Biochemist: The target is a phage regulatory protein from Enterobacterales, possibly just one domain of it, and the binder is a nanobody.

Target sequence: MTELITIKIPRETVTVKEFAAFEGMSVHTVYKWTADGRLDIAPKVINKDKKRPGGKTKILYAMYKAKQAAMSLGHSRFQIVISA

Starting nanobody: QVQLVESGGGLVQPGGSLRLSCAASGINFRIVLSGWYRQAPGKQRELVARSESDRRLEYADSVKGRFTISRDNDKSTVYLQMNSLKPEDTAVYYCNILVYIPSQKKYVYSWGQGTQVTVSS

Predicted complex (target, then binder):
């Protein structure tokens, strides 16, 4: 069976603080992951979200969730849909 | 939607080489993550090779130095070059890709149907 799993994510990008809250991590660890290149960050060009409160970094959250799902769901088919 | 067409499997003698291809077609998309998995009869599926970018490659220990994953973005095709093949490499090989579709603002993770690779003397 090739059922398609749909995963809805409310935002395409998030701040470091938001990522930490969503993923249950310390803010320090999230900053470390961005510095190590373990998280994809948004280009410094136009950002649809407001200015980064408390931090300048916007994390590509939808991409992170998609890569995480690809690594954990085995042989499943899935999609990530961004809904604001 | 994105469709995957796998090719390149077959029967080969030990020490031989094969190149697997996985051609993706469909609406405008960008490949984010690509990989090859294999499953031998009675075994669980295992990762063979995965590519996130040109510099972020992951290989199973059993294939390091013998297999190379690559892609051609102009042709939307993912490859697995398999050299120095051994009987233990006999399996069904599956490609998978994670794509981003800008027009639809979504990521889609898809699998091919699989292609048989048989290495026997």
């Amino acid at each position: 069976m090739t059922e398609l799993i749909t995963i809805k994510i409310p935002r395409e990008t998030v701040t470091v603080k938001e990522f930490a809250a969503f993923e249950g991590m310390s803010v320090h660890t999230v900053y470390k992951w961005t510095a190590d290149g373990r998280l994809d960050i948004a280009p410094k060009v136009i950002n649809k979200d407001k200015k980064r409160p408390g931090g300048k970094t916007k994390i590509l959250y939808a991409m992170y969730k998609a890569k995480q799902a690809a690594m954990s769901l085995g042989h499943s088919r899935f999609q990530i849909v961004i809904s604001a | 939607q994105v469709q995957l067409v796998e090719s390149g499997g077959g029967l080969v003698q030990p020490g031989g080489s094969l190149r697997l291809s996985c051609a993706a077609s469909g609406i405008n998309f960008r490949i984010v993550l690509s990989g090859w998995y294999r499953q031998a009869p009675g075994k669980q599926r295992e990762l063979v090779a995965r590519s996130e970018s040109d510099r972020r490659l992951e290989y199973a220990d059993s294939v390091k130095g013998r297999f190379t994953i690559s892609r051609d973005n102009d042709k939307s095709t993912v490859y697995l070059q398999m050299n120095s093949l051994k009987p233990e490499d006999t399996a069904v090989y599956y490609c998978n890709i994670l794509v981003y579709i800008p027009s639809q603002k979504k990521y889609v993770y898809s699998w091919g149907q699989g292609t048989q690779v048989t290495v026997s003397s």

What does the site look like?

Structural biologist: Numbering each chain sequentially, it includes a target helix carrying Met63, Ala66, Lys67, Ala70 and Met71, a loop around His75, and a strand from Arg77 to Ile82. Another patch runs from Thr34 to Asp40. All structures and outcomes here come from comparing computed interfaces, and none is measured. Each round is judged against the template, meaning the best design so far.

Biochemist: Does mutating the binder's Tyr109 to Leu, in CDR3, reduce affinity?

Structural biologist: No, predicted affinity rises sharply, and Leu109 enters the template. The tyrosine lies against the target's Ala70 and Phe78, with a backbone hydrogen bond to Phe78. Leucine keeps Ala70 but makes its side-chain contact and backbone bond with Ile80. Although the binder's Tyr107 loses its own bond to Ile80, a smaller aliphatic group may fit better between helix and strand.

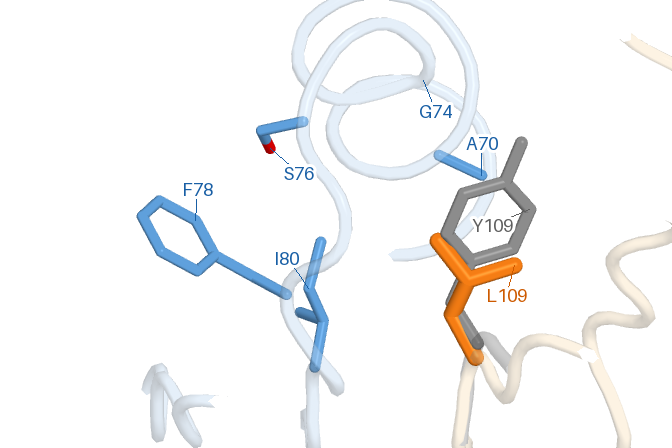
Tyr109 to Leu near the target's Ala70, Phe78 and Ile80, with the old side chain gray, the new one orange and target residues blue. Dashes in these pictures mark polar contacts in a single prediction; the text goes by what most predictions agree on, which may be fewer bonds.

Biochemist: True or false: Arg56 to Phe, in CDR2, would favor binding.

Structural biologist: False; it is predicted to disfavor binding, so the template stands. Arginine has no lasting contact, and phenylalanine only grazes the target's Gly37. The binder's Arg45 and Trp111 also lose touch with the target's Arg77. The ring apparently finds too little surface in this arrangement.

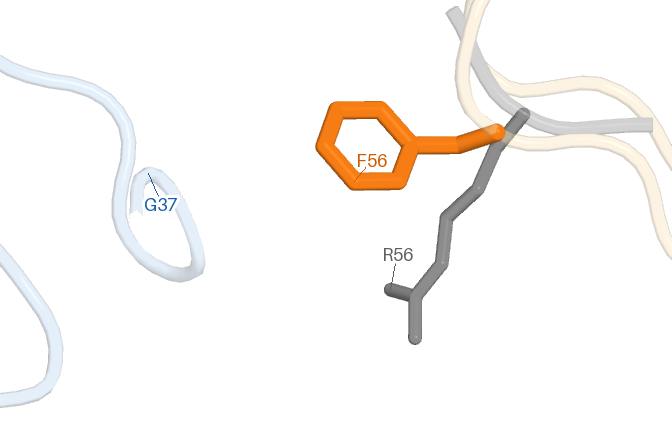
Arg56 to Phe beside the target's Gly37.

Biochemist: Suppose Glu52 to Leu and Arg56 to Phe come together in CDR2. What happens to binding?

Structural biologist: Predicted binding increases, and both mutations are kept. Glu52 forms a salt bridge with the target's Lys67 but sits near the like-charged Asp40. With the pair, the nanobody settles differently. Leu52 touches Arg38 and Met71 and hydrogen-bonds to Lys67 through its backbone, while Phe56, unlike the idle arginine, rests against Asp36, Gly37 and Arg38. The binder's Ser53 gains a hydrogen bond to the Gly37 backbone. Removing the acid may let the loop approach this patch, but Leu52 is never tested alone, so the credit belongs to the pair.

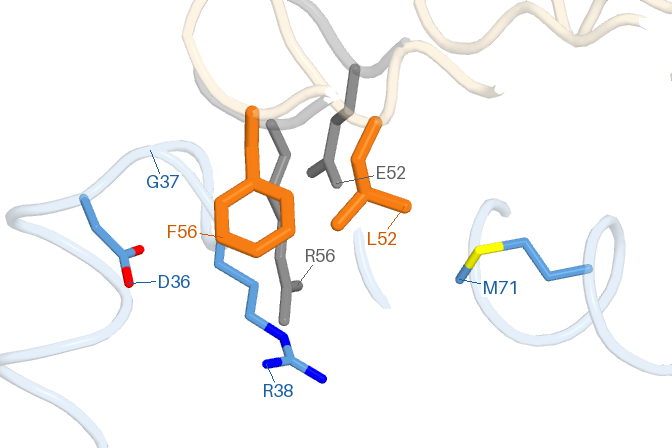
Glu52 to Leu and Arg56 to Phe with the target's Asp36, Gly37, Arg38 and Met71, the old binder overlaid on the new pose.

Biochemist: Does Arg50 to Val, also in CDR2, weaken binding?

Structural biologist: Yes, computed affinity falls steeply, and Arg50 stays. Its long side chain lies against the target's Met71, which valine hardly reaches. The binder repositions, and its Arg55 loses a hydrogen bond to the target's Thr34 backbone. Arginine has a substantial hydrocarbon stem, so a shorter hydrophobic residue need not cover a methionine better.

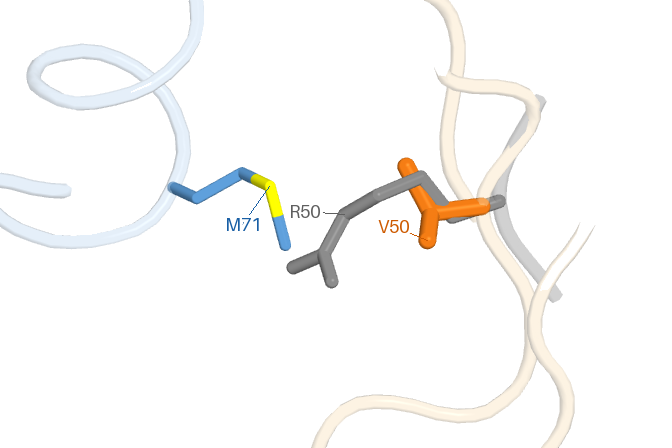
Arg50 to Val near the target's Met71.

Biochemist: True or false: Leu33 to Glu, in CDR1, would strengthen binding.

Structural biologist: False; the model has it weakening greatly, so we keep Leu33. Both side chains touch the target's Lys67, but glutamate forms no salt bridge with it. The binder's Leu52 loses Met71, and Tyr107 loses Ala62 and its hydrogen bond to the Met63 backbone. Perhaps this spot presents the lysine's nonpolar stem, where a carboxylate would shed water without compensation.

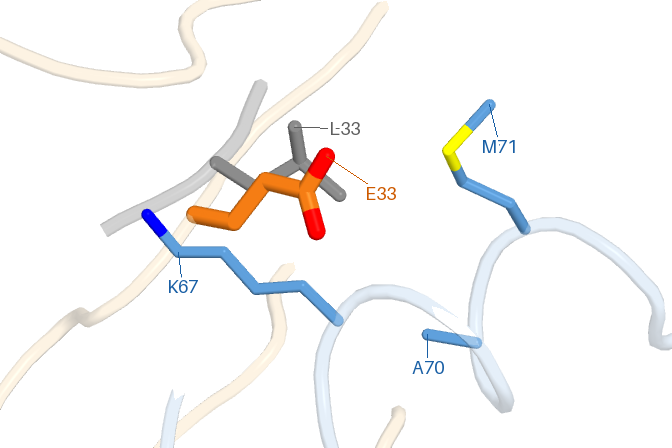
Leu33 to Glu with the target's Lys67, Ala70 and Met71.

Biochemist: What happens with Lys105 to Arg, in CDR3?

Structural biologist: Binding is predicted to decrease, and the template is unchanged. Lysine has no consistent partner, whereas arginine forms a salt bridge with the target's Glu12. That doesn't explain the loss, though exposed salt bridges often contribute little because water competes for both charges.

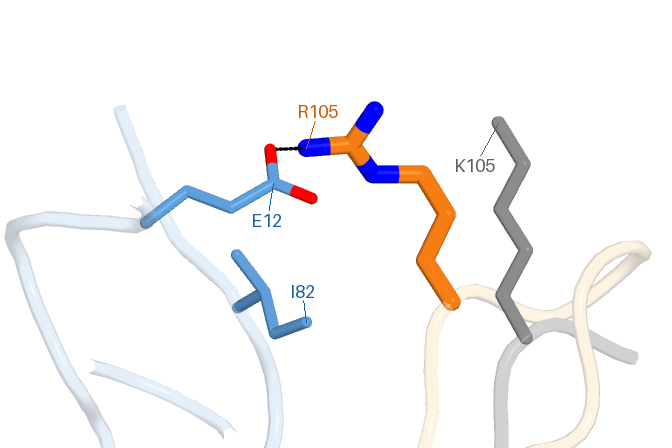
Lys105 to Arg with the target's Glu12 and Ile82.

Biochemist: Does Leu109 to Phe, in CDR3, lower affinity?

Structural biologist: Yes, expected affinity drops a long way, so Leu109 remains. Either residue touches the target's Ala70, but with phenylalanine the binder's Arg55 and Tyr107 lose hydrogen bonds to the backbones of Thr34 and Met63. Since tyrosine also fares worse than leucine, I infer that the ring's bulk or shape is the difficulty, more than the hydroxyl.

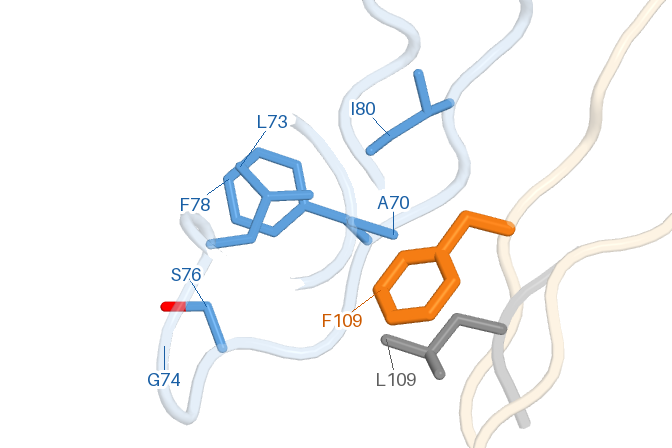
Leu109 to Phe among the target's Ala70, Leu73, Phe78 and Ile80.

Biochemist: True or false: Leu98 to Met, in CDR3, would help binding.

Structural biologist: False; modelled binding weakens, and the mutation is dropped. Leucine covers the target's Ala66, Lys67 and Ala70, while methionine misses Ala70. Alanines leave a shallow surface on a helix, which branched leucine may fill better than a slender, flexible chain.

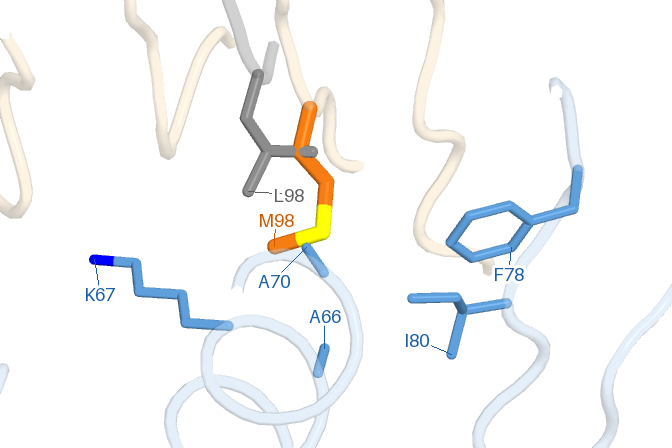
Leu98 to Met against the target's Ala66, Lys67 and Ala70.

Biochemist: And if Ser53 goes to Arg, in CDR2?

Structural biologist: Predicted binding decreases greatly, so serine stays. Arginine preserves serine's hydrogen bond to the target's Gly37 backbone and adds a salt bridge with Asp40. But the binder's Arg55 loses its bonds to the Thr34 and Ala35 backbones, and Val32 loses its bond to Lys67. Despite gains at the target's His75 and Ile82, accommodating the larger residue seems to cost more than it returns.

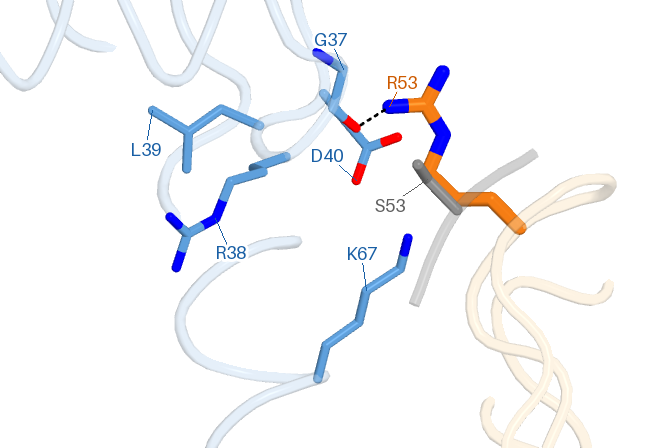
Ser53 to Arg near the target's Gly37, Arg38, Asp40 and Lys67.

Biochemist: Does Tyr107 to Gly, in CDR3, cost affinity?

Structural biologist: Yes, a great deal in the prediction, and Tyr107 is retained. Tyrosine spreads over the target's Ala62, Met63 and Ala66 and hydrogen-bonds to the Met63 backbone. The glycine variant cannot be placed reliably, so its contacts are unknown. Removing the ring and making the loop more flexible could both contribute.

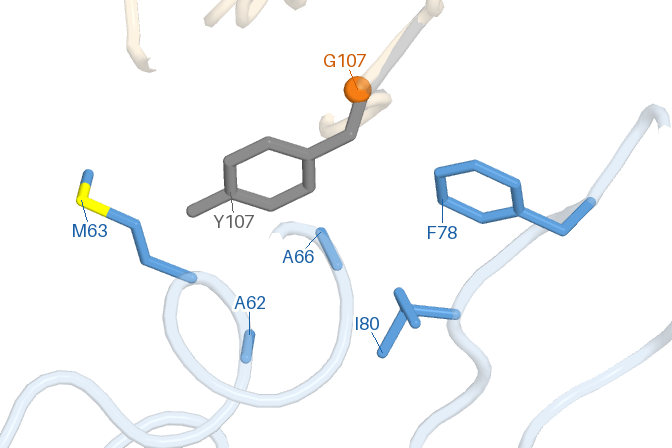
Tyr107 to Gly near the target's Ala62, Met63 and Ala66, with the variant superimposed on the earlier design's pose.

Biochemist: True or false: Leu57 to Lys, in CDR2, would favor binding.

Structural biologist: True, by prediction, and Lys57 joins the template. Neither residue makes sustained contact with the target, so the contacts offer no explanation. Lysine generally suits an exposed position better than leucine, but that is only a guess here.

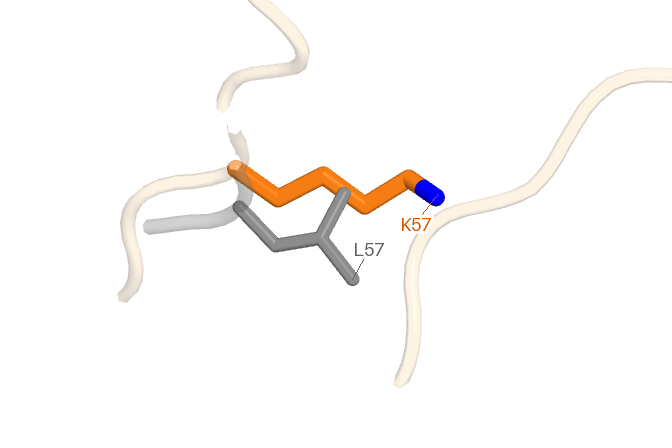
Leu57 to Lys, with no target residue near enough to show.

Biochemist: Say Lys106 becomes Tyr, in CDR3. What does binding do?

Structural biologist: It increases in the model, and Tyr106 is carried forward. Lysine hydrogen-bonds to the target's Gln79; tyrosine instead lies against that residue, and the binder's Val108 gains contact with Arg77. A broad ring may cover this side of the strand better than a mobile lysine.

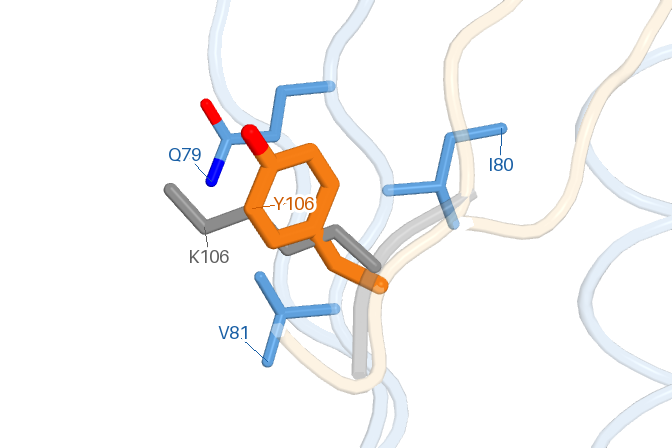
Lys106 to Tyr along the target's Gln79, Ile80 and Val81.

Biochemist: Do Arg50 to Tyr in CDR2 and Tyr106 to Glu in CDR3 together reduce affinity?

Structural biologist: Yes, computed affinity is much lower, and neither is adopted. Tyr50 touches the target's Met71, as arginine does. Glu106 leaves Gln79 for contact with Leu4 and a salt bridge with Arg77. Meanwhile, backbone hydrogen bonds vanish between the binder's Tyr107 and the target's Ile80, and between the binder's Val2 and Arg77. Disturbed pairing along the strand could be the cause, but I can't assign it to either mutation.

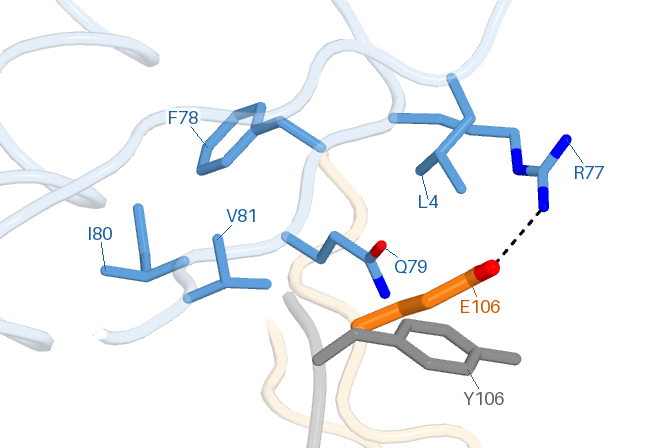
Tyr106 to Glu with the target's Leu4, Arg77 and Gln79.

Biochemist: True or false: Tyr106 to Trp would improve binding.

Structural biologist: False; predicted binding is about the same, and the template keeps tyrosine. Tryptophan maintains the contact with the target's Gln79 and extends to Val81, while the binder's Leu52 picks up Met71. Either ring appears adequate, and the extra surface brings no clear benefit.

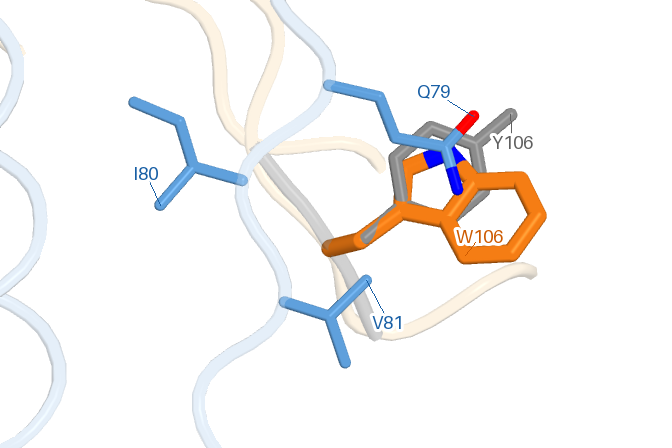
Tyr106 to Trp beside the target's Gln79, Ile80 and Val81.

Biochemist: What becomes of binding with Tyr107 to Ala?

Structural biologist: It is expected to fall heavily, so tyrosine stays. In this template the ring touches the target's Met63, Ala66 and Ile82. Alanine keeps the backbone hydrogen bond with Ile80 and touches that residue, but loses the ring's contacts. The binder's Val2 and Val108 also let go of Arg77. Together with glycine, this suggests that the side chain matters and backbone pairing is not enough.

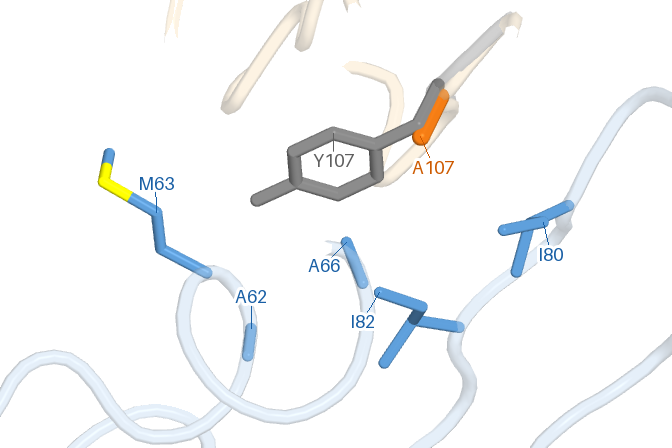
Tyr107 to Ala among the target's Met63, Ala66, Ile80 and Ile82.

Biochemist: Do Leu33 to Trp in CDR1 and Tyr107 to Phe in CDR3 jointly weaken binding?

Structural biologist: Yes, modelled affinity declines substantially, and both are discarded. Trp33 keeps leucine's contact with the target's Lys67 and adds Met71, while Phe107 reproduces the tyrosine's contacts. In the framework, Trp111 loses a hydrogen bond to the target's Ser76 backbone and Arg45 gains one to His75. These changes hardly account for the decline, and tryptophan's bulk can't be separated from the missing hydroxyl.

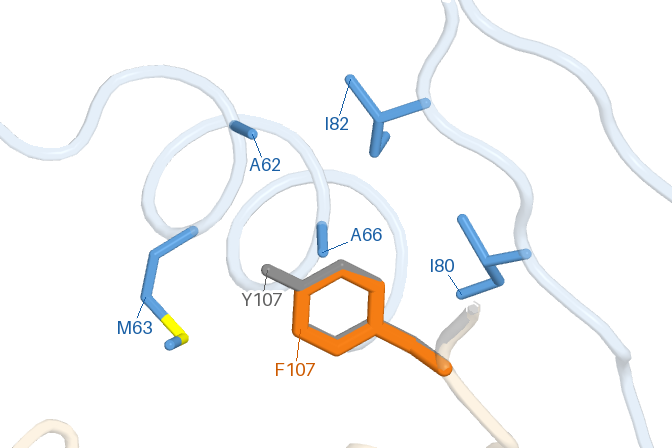
Tyr107 to Phe near the target's Met63, Ala66, Ile80 and Ile82.

Biochemist: Which design comes out best overall?

Structural biologist: The one combining Glu52 to Leu, Arg56 to Phe, Leu57 to Lys, Lys106 to Tyr and Tyr109 to Leu. It is predicted to bind far better than the starting nanobody, with a confidently modelled interface.

Final sequence: QVQLVESGGGLVQPGGSLRLSCAASGINFRIVLSGWYRQAPGKQRELVARSLSDRFKEYADSVKGRFTISRDNDKSTVYLQMNSLKPEDTAVYYCNILVYIPSQKYYVLSWGQGTQVTVSS

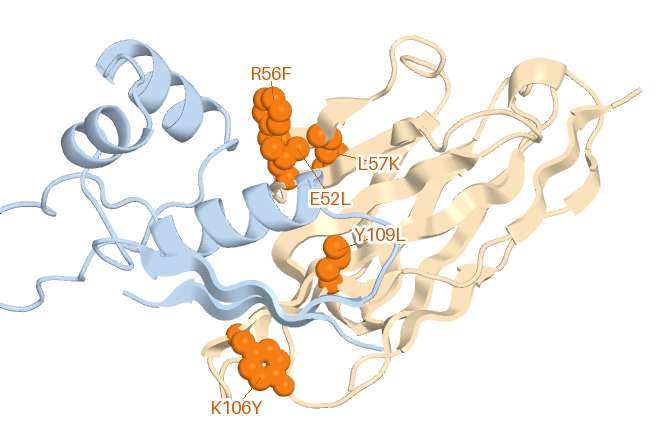
The whole final complex, with the target pale blue, the binder pale orange and side chains that differ from the start as orange spheres.

Biochemist: So what does this target want from a binder?

Structural biologist: The predictions favor a CDR3 that pairs its backbone with the target's Phe78 and Ile80 while covering the neighboring helix. That means tyrosine at binder position 107 against Met63, Ala66 and Ile82, leucines at 98 and 109 around Ala70, and tyrosine or tryptophan at 106 over Gln79. In CDR1, they favor Leu33 against the target's Lys67. In CDR2, they favor Arg50 reaching Met71, a small Ser53, and Leu52 together with Phe56, which covers Asp36 to Arg38. Lys57 is preferred for unclear reasons. The binder's Arg55 and Trp111 supply hydrogen bonds to the target's backbone, though neither is varied.

The predictions argue against rings at 109, tiny residues at 107, methionine at 98, valine at 50 and an acid at 33. They also caution against chasing salt bridges: the new ones from positions 53, 105 and 106 all appear in designs expected to bind less well than their templates.